# Binding a DUF3347 protein: nonpolar loops and charged strands

The site on this DUF3347 domain-containing protein from Bacteroidota poses a mixed chemical problem. Its loops expose proline, methionine and cysteine, while nearby strands carry an aspartate and an arginine. A binder has to cover nonpolar surface while accommodating charges of both signs.

Target sequence: MKKTLLFAAAMLLGSVAFAQNTDVLVKNYISVKNALVLSDDKAVAQAATVLQKSIADDKELAKNTALTKAVNKMTDAKNLEKQRASFYEVSTLIWKLVKDADKVSQPVYYQYCPMADGYWMSTEKNIENPYYGASMLKCGRVVETKE

Starting minibinder, 63 residues: QEEEEEEEEEEKERMIRKAIQFAAKLIRQLIRMADNAGSEEFQRLLRRLEAILEMIIELLQQM

Computed backbone of the complex, before any changes:
Amino acid sequence: MKKTLLFAAAMLLGSVAFAQNTDVLVKNYISVKNALVLSDDKAVAQAATVLQKSIADDKELAKNTALTKAVNKMTDAKNLEKQRASFYEVSTLIWKLVKDADKVSQPVYYQYCPMADGYWMSTEKNIENPYYGASMLKCGRVVETKE
Amino acid sequence: QEEEEEEEEEEKERMIRKAIQFAAKLIRQLIRMADNAGSEEFQRLLRRLEAILEMIIELLQQM
């Protein structure tokens, strides 16, 4: 009886922790996206460091070597151009995790700009392009949605 | 409001000019890759070109 309750509790705790980690991951990703929209390389670095730490502190996300490497490149980037190049890879890798999640707390929109040849996620349908910022803010379309 | 409308028109014109330049570059790249027209990379670049052309058409329709 005690061992059965421990197994059931561990399975329930694991499920809740996984769902919360996806929402936290998306929230921290969006902070990076928004800083890129503003073309603010210092804000990008700060937001990328928060994202990096949240991945490293998550036992399951830390095992994702490709994601960890992509986020490390973004935090190591010396300028906005290199930050945007790394952000593309981060976007595709996190979108794969979002698609595979059982549910999300709100819709996540996968967006694409053919001019940048770049993807990103947003929690809003409105297009605010993180690869161009103000110079081509509205370049993009929603290509997939996770509800 | 008049200033916002002028900025939107300037953005559309800038997007059209840049999209035409990108389309020309993609067309030249696709010509260089013609011997590999069945490749996944060729097909992806062709779909990107189609998306750029659709964007140009939509922007022109808004003007």

All structures here are computed, and the effect of each swap is inferred from a model's assessment of the interface rather than measured. Each design is made from, and compared with, the best design so far. Residues belong to the binder unless marked as the target's.

## The helices and their target neighbours

Design 1: What follows from R14→G and K18→A in the first helix? R14 has no stable target contact, and K18 rests against target M136.

Result: Predicted affinity is essentially unchanged, and the starting design stays. A18 still meets target M136, suggesting that this contact needs no lysine. Elsewhere, E58 loses its salt bridge to target R141.

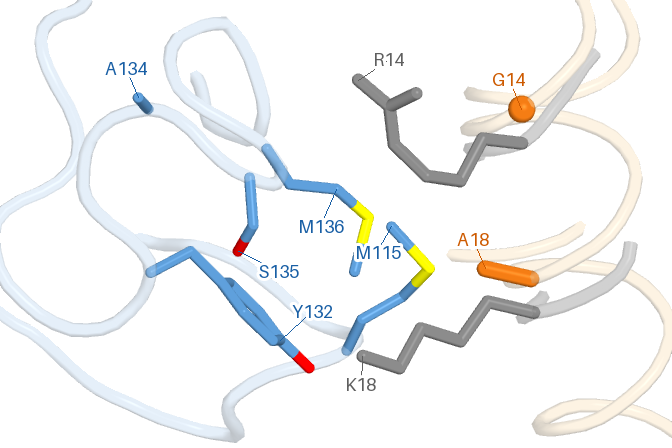
K18→A and R14→G are shown with target M115, Y132 and M136, with old side chains gray, new ones orange and target residues blue. In every panel, a dashed line is a polar contact in that particular model; the text counts only contacts that most of the models share.

Design 2: How do the charge-preserving swaps R14→K and E58→D fare? R14 has no target partner, while E58, in the second helix, pairs with target R141.

Result: The modelled interface holds steady, and neither swap is kept. K14 remains unengaged, and the shorter D58 still forms the salt bridge.

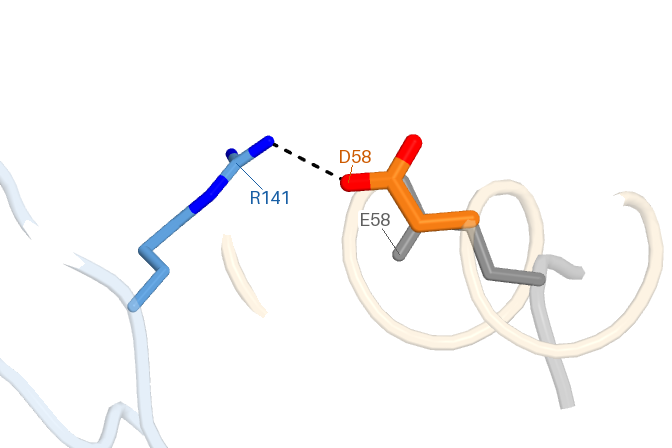
E58→D is shown with target R141.

Design 3: What if E58→D comes with I52→V? I52 lies against target P114, and E58 pairs with target R141.

Result: Predicted affinity hardly moves, so the starting design remains. Both contacts survive. M15 now meets target M115, A51 target Y112 and E54 target R141, while M55 leaves target M115, a rearrangement with no evident net benefit.

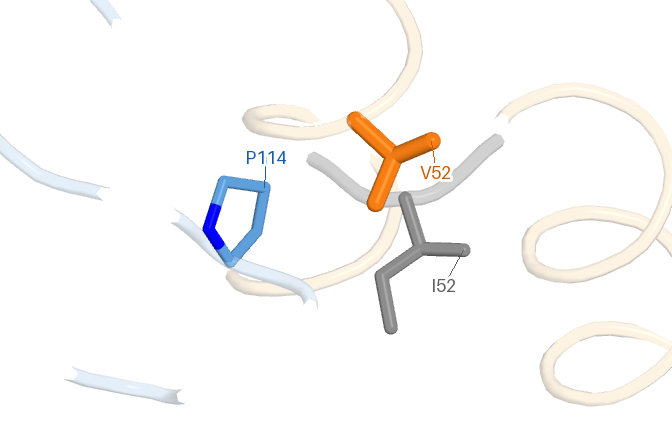
I52→V is shown with target P114.

Design 4: What is the effect of E11→T and R44→Q? E11 only grazes target K138, and R44 forms a salt bridge with target D117.

Result: The modelled interface deteriorates, and the swaps are dropped. Neither new residue holds a target contact. Losing the charge pair is a likely cause, even though E54 gains a salt bridge to target R141, but the two swaps cannot be separated here.

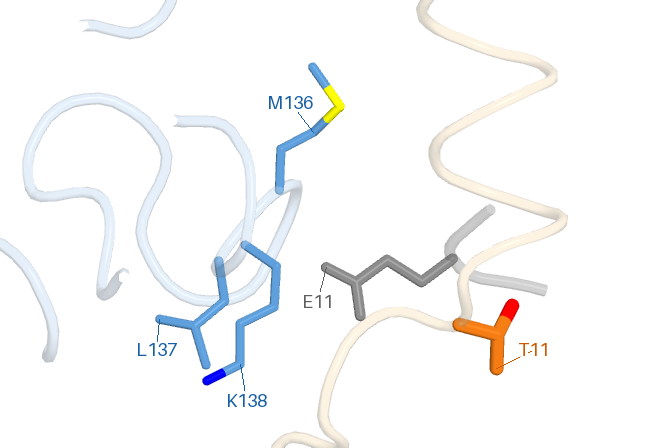
E11→T is shown with target M136, L137 and K138.

## Around the target's methionines

Design 5: How does the first helix respond to K18→I and F22→H? K18 touches target M136, and F22 touches target M115.

Result: Predicted affinity stays level, and neither swap is adopted. I18 and H22 keep the same partners, which suggests some chemical latitude at both positions.

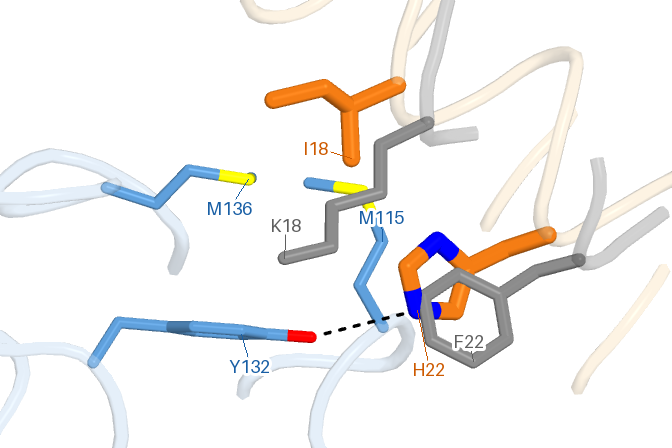
K18→I and F22→H are shown with target M115, Y132 and M136.

Design 6: What happens with F22→Y and R44→M? F22 sits against target M115, and R44 pairs with target D117.

Result: Predicted affinity decreases, leaving the starting design in place. Y22 retains its neighbour, M44 has no stable target contact, and E54 again pairs with target R141. Both a polar and a nonpolar replacement for R44 have now accompanied a decline, pointing to its positive charge.

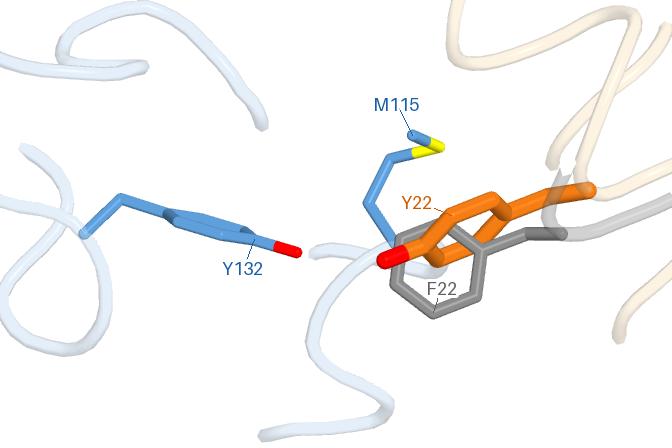
F22→Y is shown with target M115 and Y132.

Design 7: What do A19→M and R48→Q do together? A19 just brushes target M115. R48 hydrogen-bonds to the backbone of target P114 and M115, and lies against target D117 in a salt bridge.

Result: The modelled interface is about as good as before, and the swaps are not kept. Q48 retains the bond to target P114 and contact with target D117, but loses the other backbone bond and the salt bridge. M19 settles against target M115, while M55 shifts from there to target P114 and G140. Added packing may offset the polar losses.

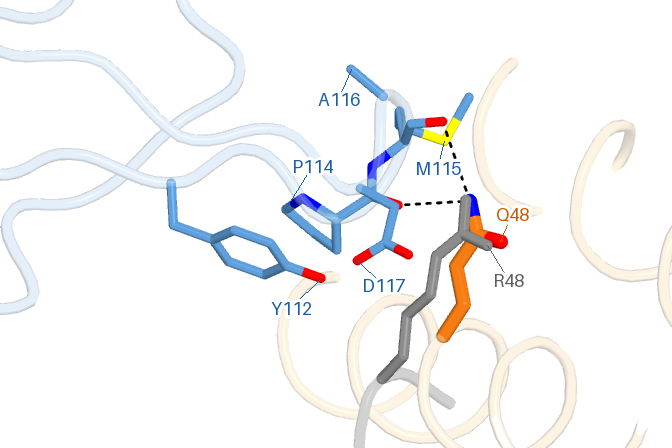
R48→Q is shown with target Y112, P114, M115 and D117.

Design 8: What comes of K18→N and F22→Y, where the old residues touch target M136 and M115, respectively?

Result: Predicted affinity is much the same, so the starting design stands. Both contacts persist, Y22 adds a hydrogen bond to target Y132, and E11 meets target K138. The new bond may merely replace one to water.

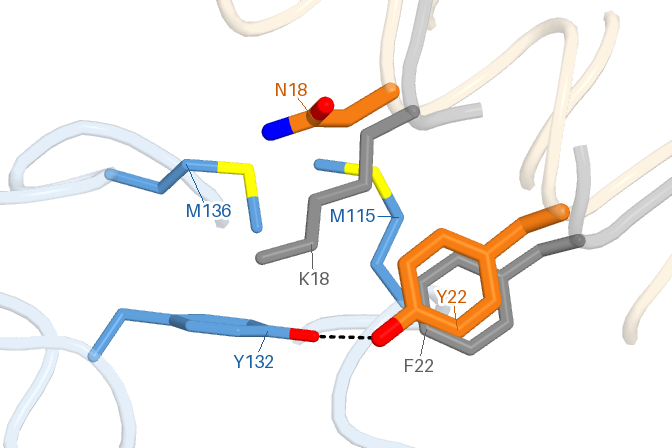
K18→N and F22→Y are shown with target M115, Y132 and M136.

## The target's proline loop

Design 9: How do I52→A and E54→Q affect the second helix? I52 rests on target P114, and E54 has no lasting target contact.

Result: Predicted affinity increases, and this becomes the best design so far. A52 still touches target P114, and Q54 lies against target R141. M15 gains contact with target M115 as M55 loses it, F22 reaches target P114, and A51 meets target Y112. A smaller residue may let the helices seat better, but design 3 shows similar shifts without a gain, and neither swap is tested alone.

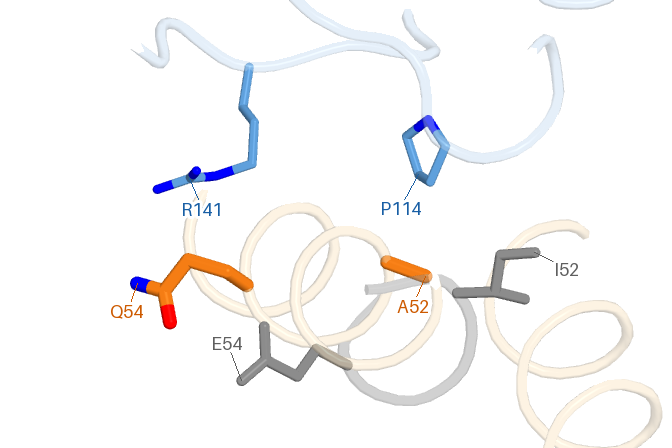
I52→A and E54→Q are shown with target P114 and R141.

Design 10: What follows from I20→S and R48→Q? I20 has no stable target contact. R48 now bonds to the backbone of target P114 and M115 and rests against target D117.

Result: The modelled interface deteriorates, so design 9 is retained. Q48 loses the bond to target M115, and S20 remains unengaged. That lost bond may be responsible, although serine in place of isoleucine could also unsettle the binder's own fold.

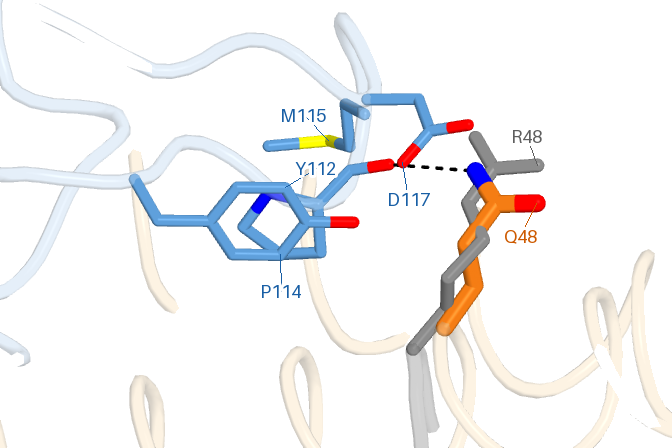
R48→Q is shown with target Y112, P114, M115 and D117.

Design 11: What is the effect of A19→L and F22→L? A19 skims target M115, and F22 touches target P114 and M115.

Result: The modelled interface improves, and both leucines join the best design so far. L19 presses against target M115, and L22 keeps the partners of F22. K18 gains contact with target M115 but loses a backbone hydrogen bond to target S135. M55 reaches target R141, while M15 leaves target M115 and K138. Together, the leucines probably fit better around the target's methionine.

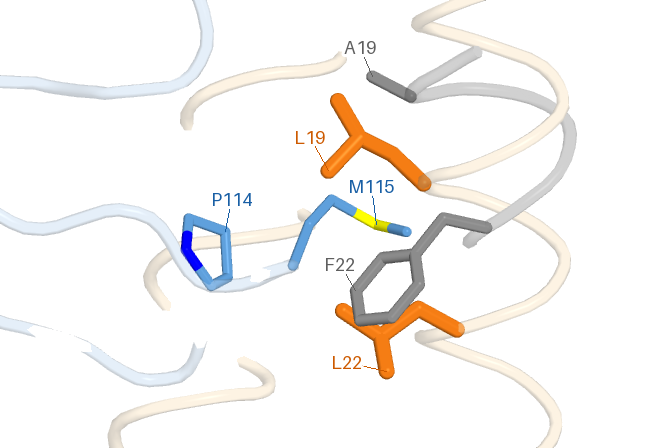
F22→L and A19→L are shown with target P114 and M115.

## Charged side chains and their surroundings

Design 12: What happens with K12→A and Q21→A, neither old residue having a steady target partner?

Result: There is no appreciable change in predicted affinity, and design 11 stays. The alanines also make no stable target contact, consistent with positions outside the interface.

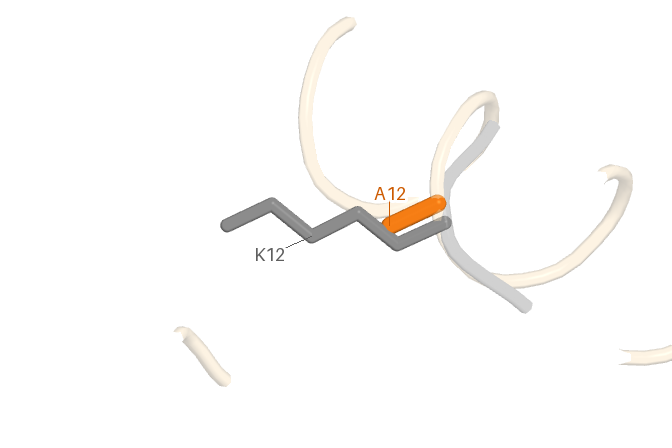
K12→A is shown, with no target residue near enough to draw.

Design 13: How does R48→Q fare with E58→Y? R48 bonds to the backbone of target P114 and M115 and touches target P114 and D117. E58 pairs with target R141.

Result: Predicted affinity decreases, and both swaps are discarded. Q48 gives up the bond to target M115, and Y58 finds no steady partner. Either polar loss could contribute, and a new contact between M15 and target K138 apparently does not compensate.

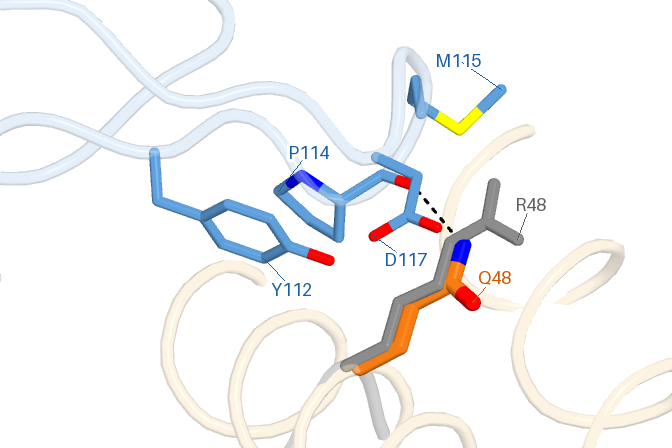
R48→Q is shown with target Y112, P114, M115 and D117.

Design 14: What if R48→Q comes with A51→V? R48 has the contacts just described, and A51 touches target Y112 and P114.

Result: The modelled interface neither gains nor loses much, and design 11 remains. Q48 again lacks the bond to target M115 but reaches target Y112. V51 adds contact with target R141, to which Q54 now hydrogen-bonds. As in design 7, new contacts may make up for the missing arginine.

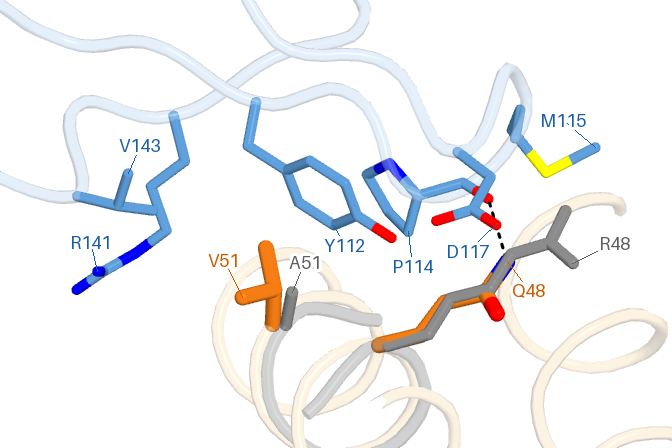
R48→Q and A51→V are shown with target Y112, P114, M115, D117 and R141.

Design 15: What do K18→R and D35→G bring? K18 leans on target M115, and D35, in a binder loop, has no stable target contact.

Result: Predicted affinity holds level, and the swaps are not carried forward. R18 keeps the same neighbour and G35 gains none, fitting the tolerance already seen at position 18.

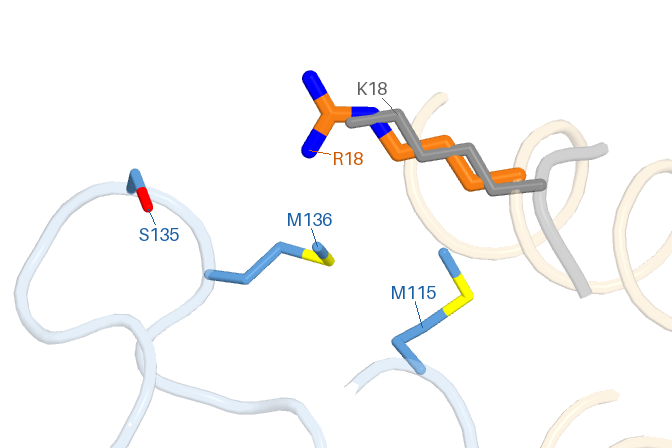
K18→R is shown with target M115, S135 and M136.

Design 16: What comes of L19→V and E58→D? L19 lies against target M115, and E58 pairs with target R141.

Result: Predicted affinity decreases sharply, so design 11 is kept. Both new residues retain their partners, but K18 leaves target M115, A51 leaves target P114 and M55 leaves target G140. M15 gains target K138, and R48 forms a salt bridge with target D117. Because E58→D is tolerated in designs 2 and 3, suspicion falls on valine, which is shorter than leucine and less suited to a helix. Those designs have a different background, however, so the cause is uncertain.

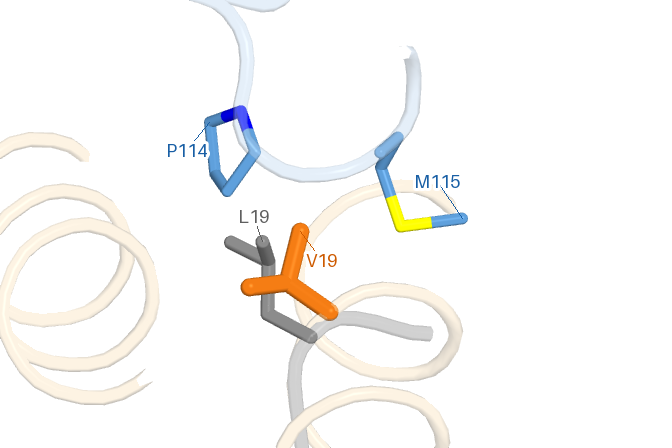
L19→V is shown with target P114 and M115.

Design 17: How do R48→M and E58→M fare? R48 bonds to the backbone of target P114 and M115 and touches target P114 and D117, while E58 pairs with target R141.

Result: The modelled interface deteriorates markedly, and neither swap is kept. M48 touches only target D117 and M58 grazes target G140, although Q54 gains a hydrogen bond to target R141. Methionine's side chain can neither donate hydrogen bonds nor form a salt bridge, which probably explains the combined loss.

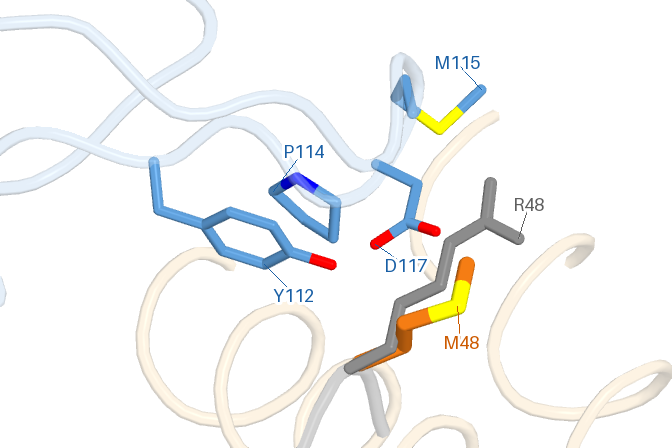
R48→M is shown with target Y112, P114, M115 and D117.

## The whole interface

The best design overall is design 11, carrying I52→A, E54→Q, A19→L and F22→L. Its predicted affinity is far higher than that of the starting design, and its interface is modelled with confidence.

Final sequence: QEEEEEEEEEEKERMIRKLIQLAAKLIRQLIRMADNAGSEEFQRLLRRLEAALQMIIELLQQM

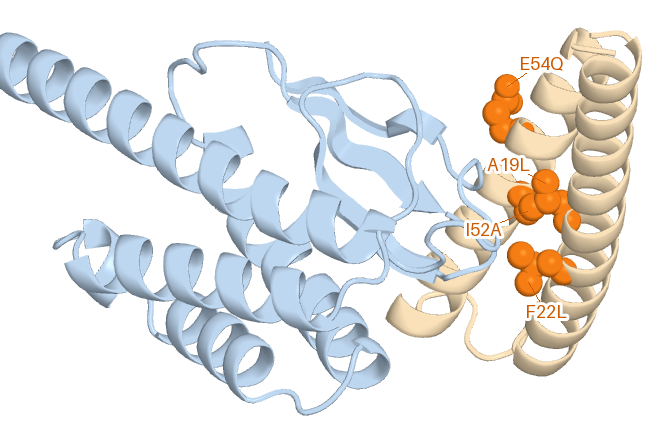
The final complex is shown with the target pale blue, the binder pale orange and side chains that differ from the start as orange spheres.

The predictions favor a nonpolar centre over target P114 and M115, with leucines at binder positions 19 and 22 and small residues at 51 and 52. M15 extends this surface to target M136 and C139, and M55 covers target P114 and C139 through R141. The gains come in pairs, L19 with L22 and A52 with neutral Q54, so no single swap earns the credit.

Around that centre, they favor matched polar groups: R44 to pair with target D117 and hydrogen-bond to target Y88, R48 to bond to the backbone of target P114 and M115, and an acidic residue at 58 to pair with target R141. Position 18 accepts varied side chains, and positions 12, 14, 21 and 35 appear indifferent to the swaps tried.

The models argue against neutral replacements for R44, against valine at 19 together with aspartate at 58, and against removing the charges at both 48 and 58. Glutamine at 48 preserves predicted affinity only where the accompanying swap adds packing, so arginine is the safer choice.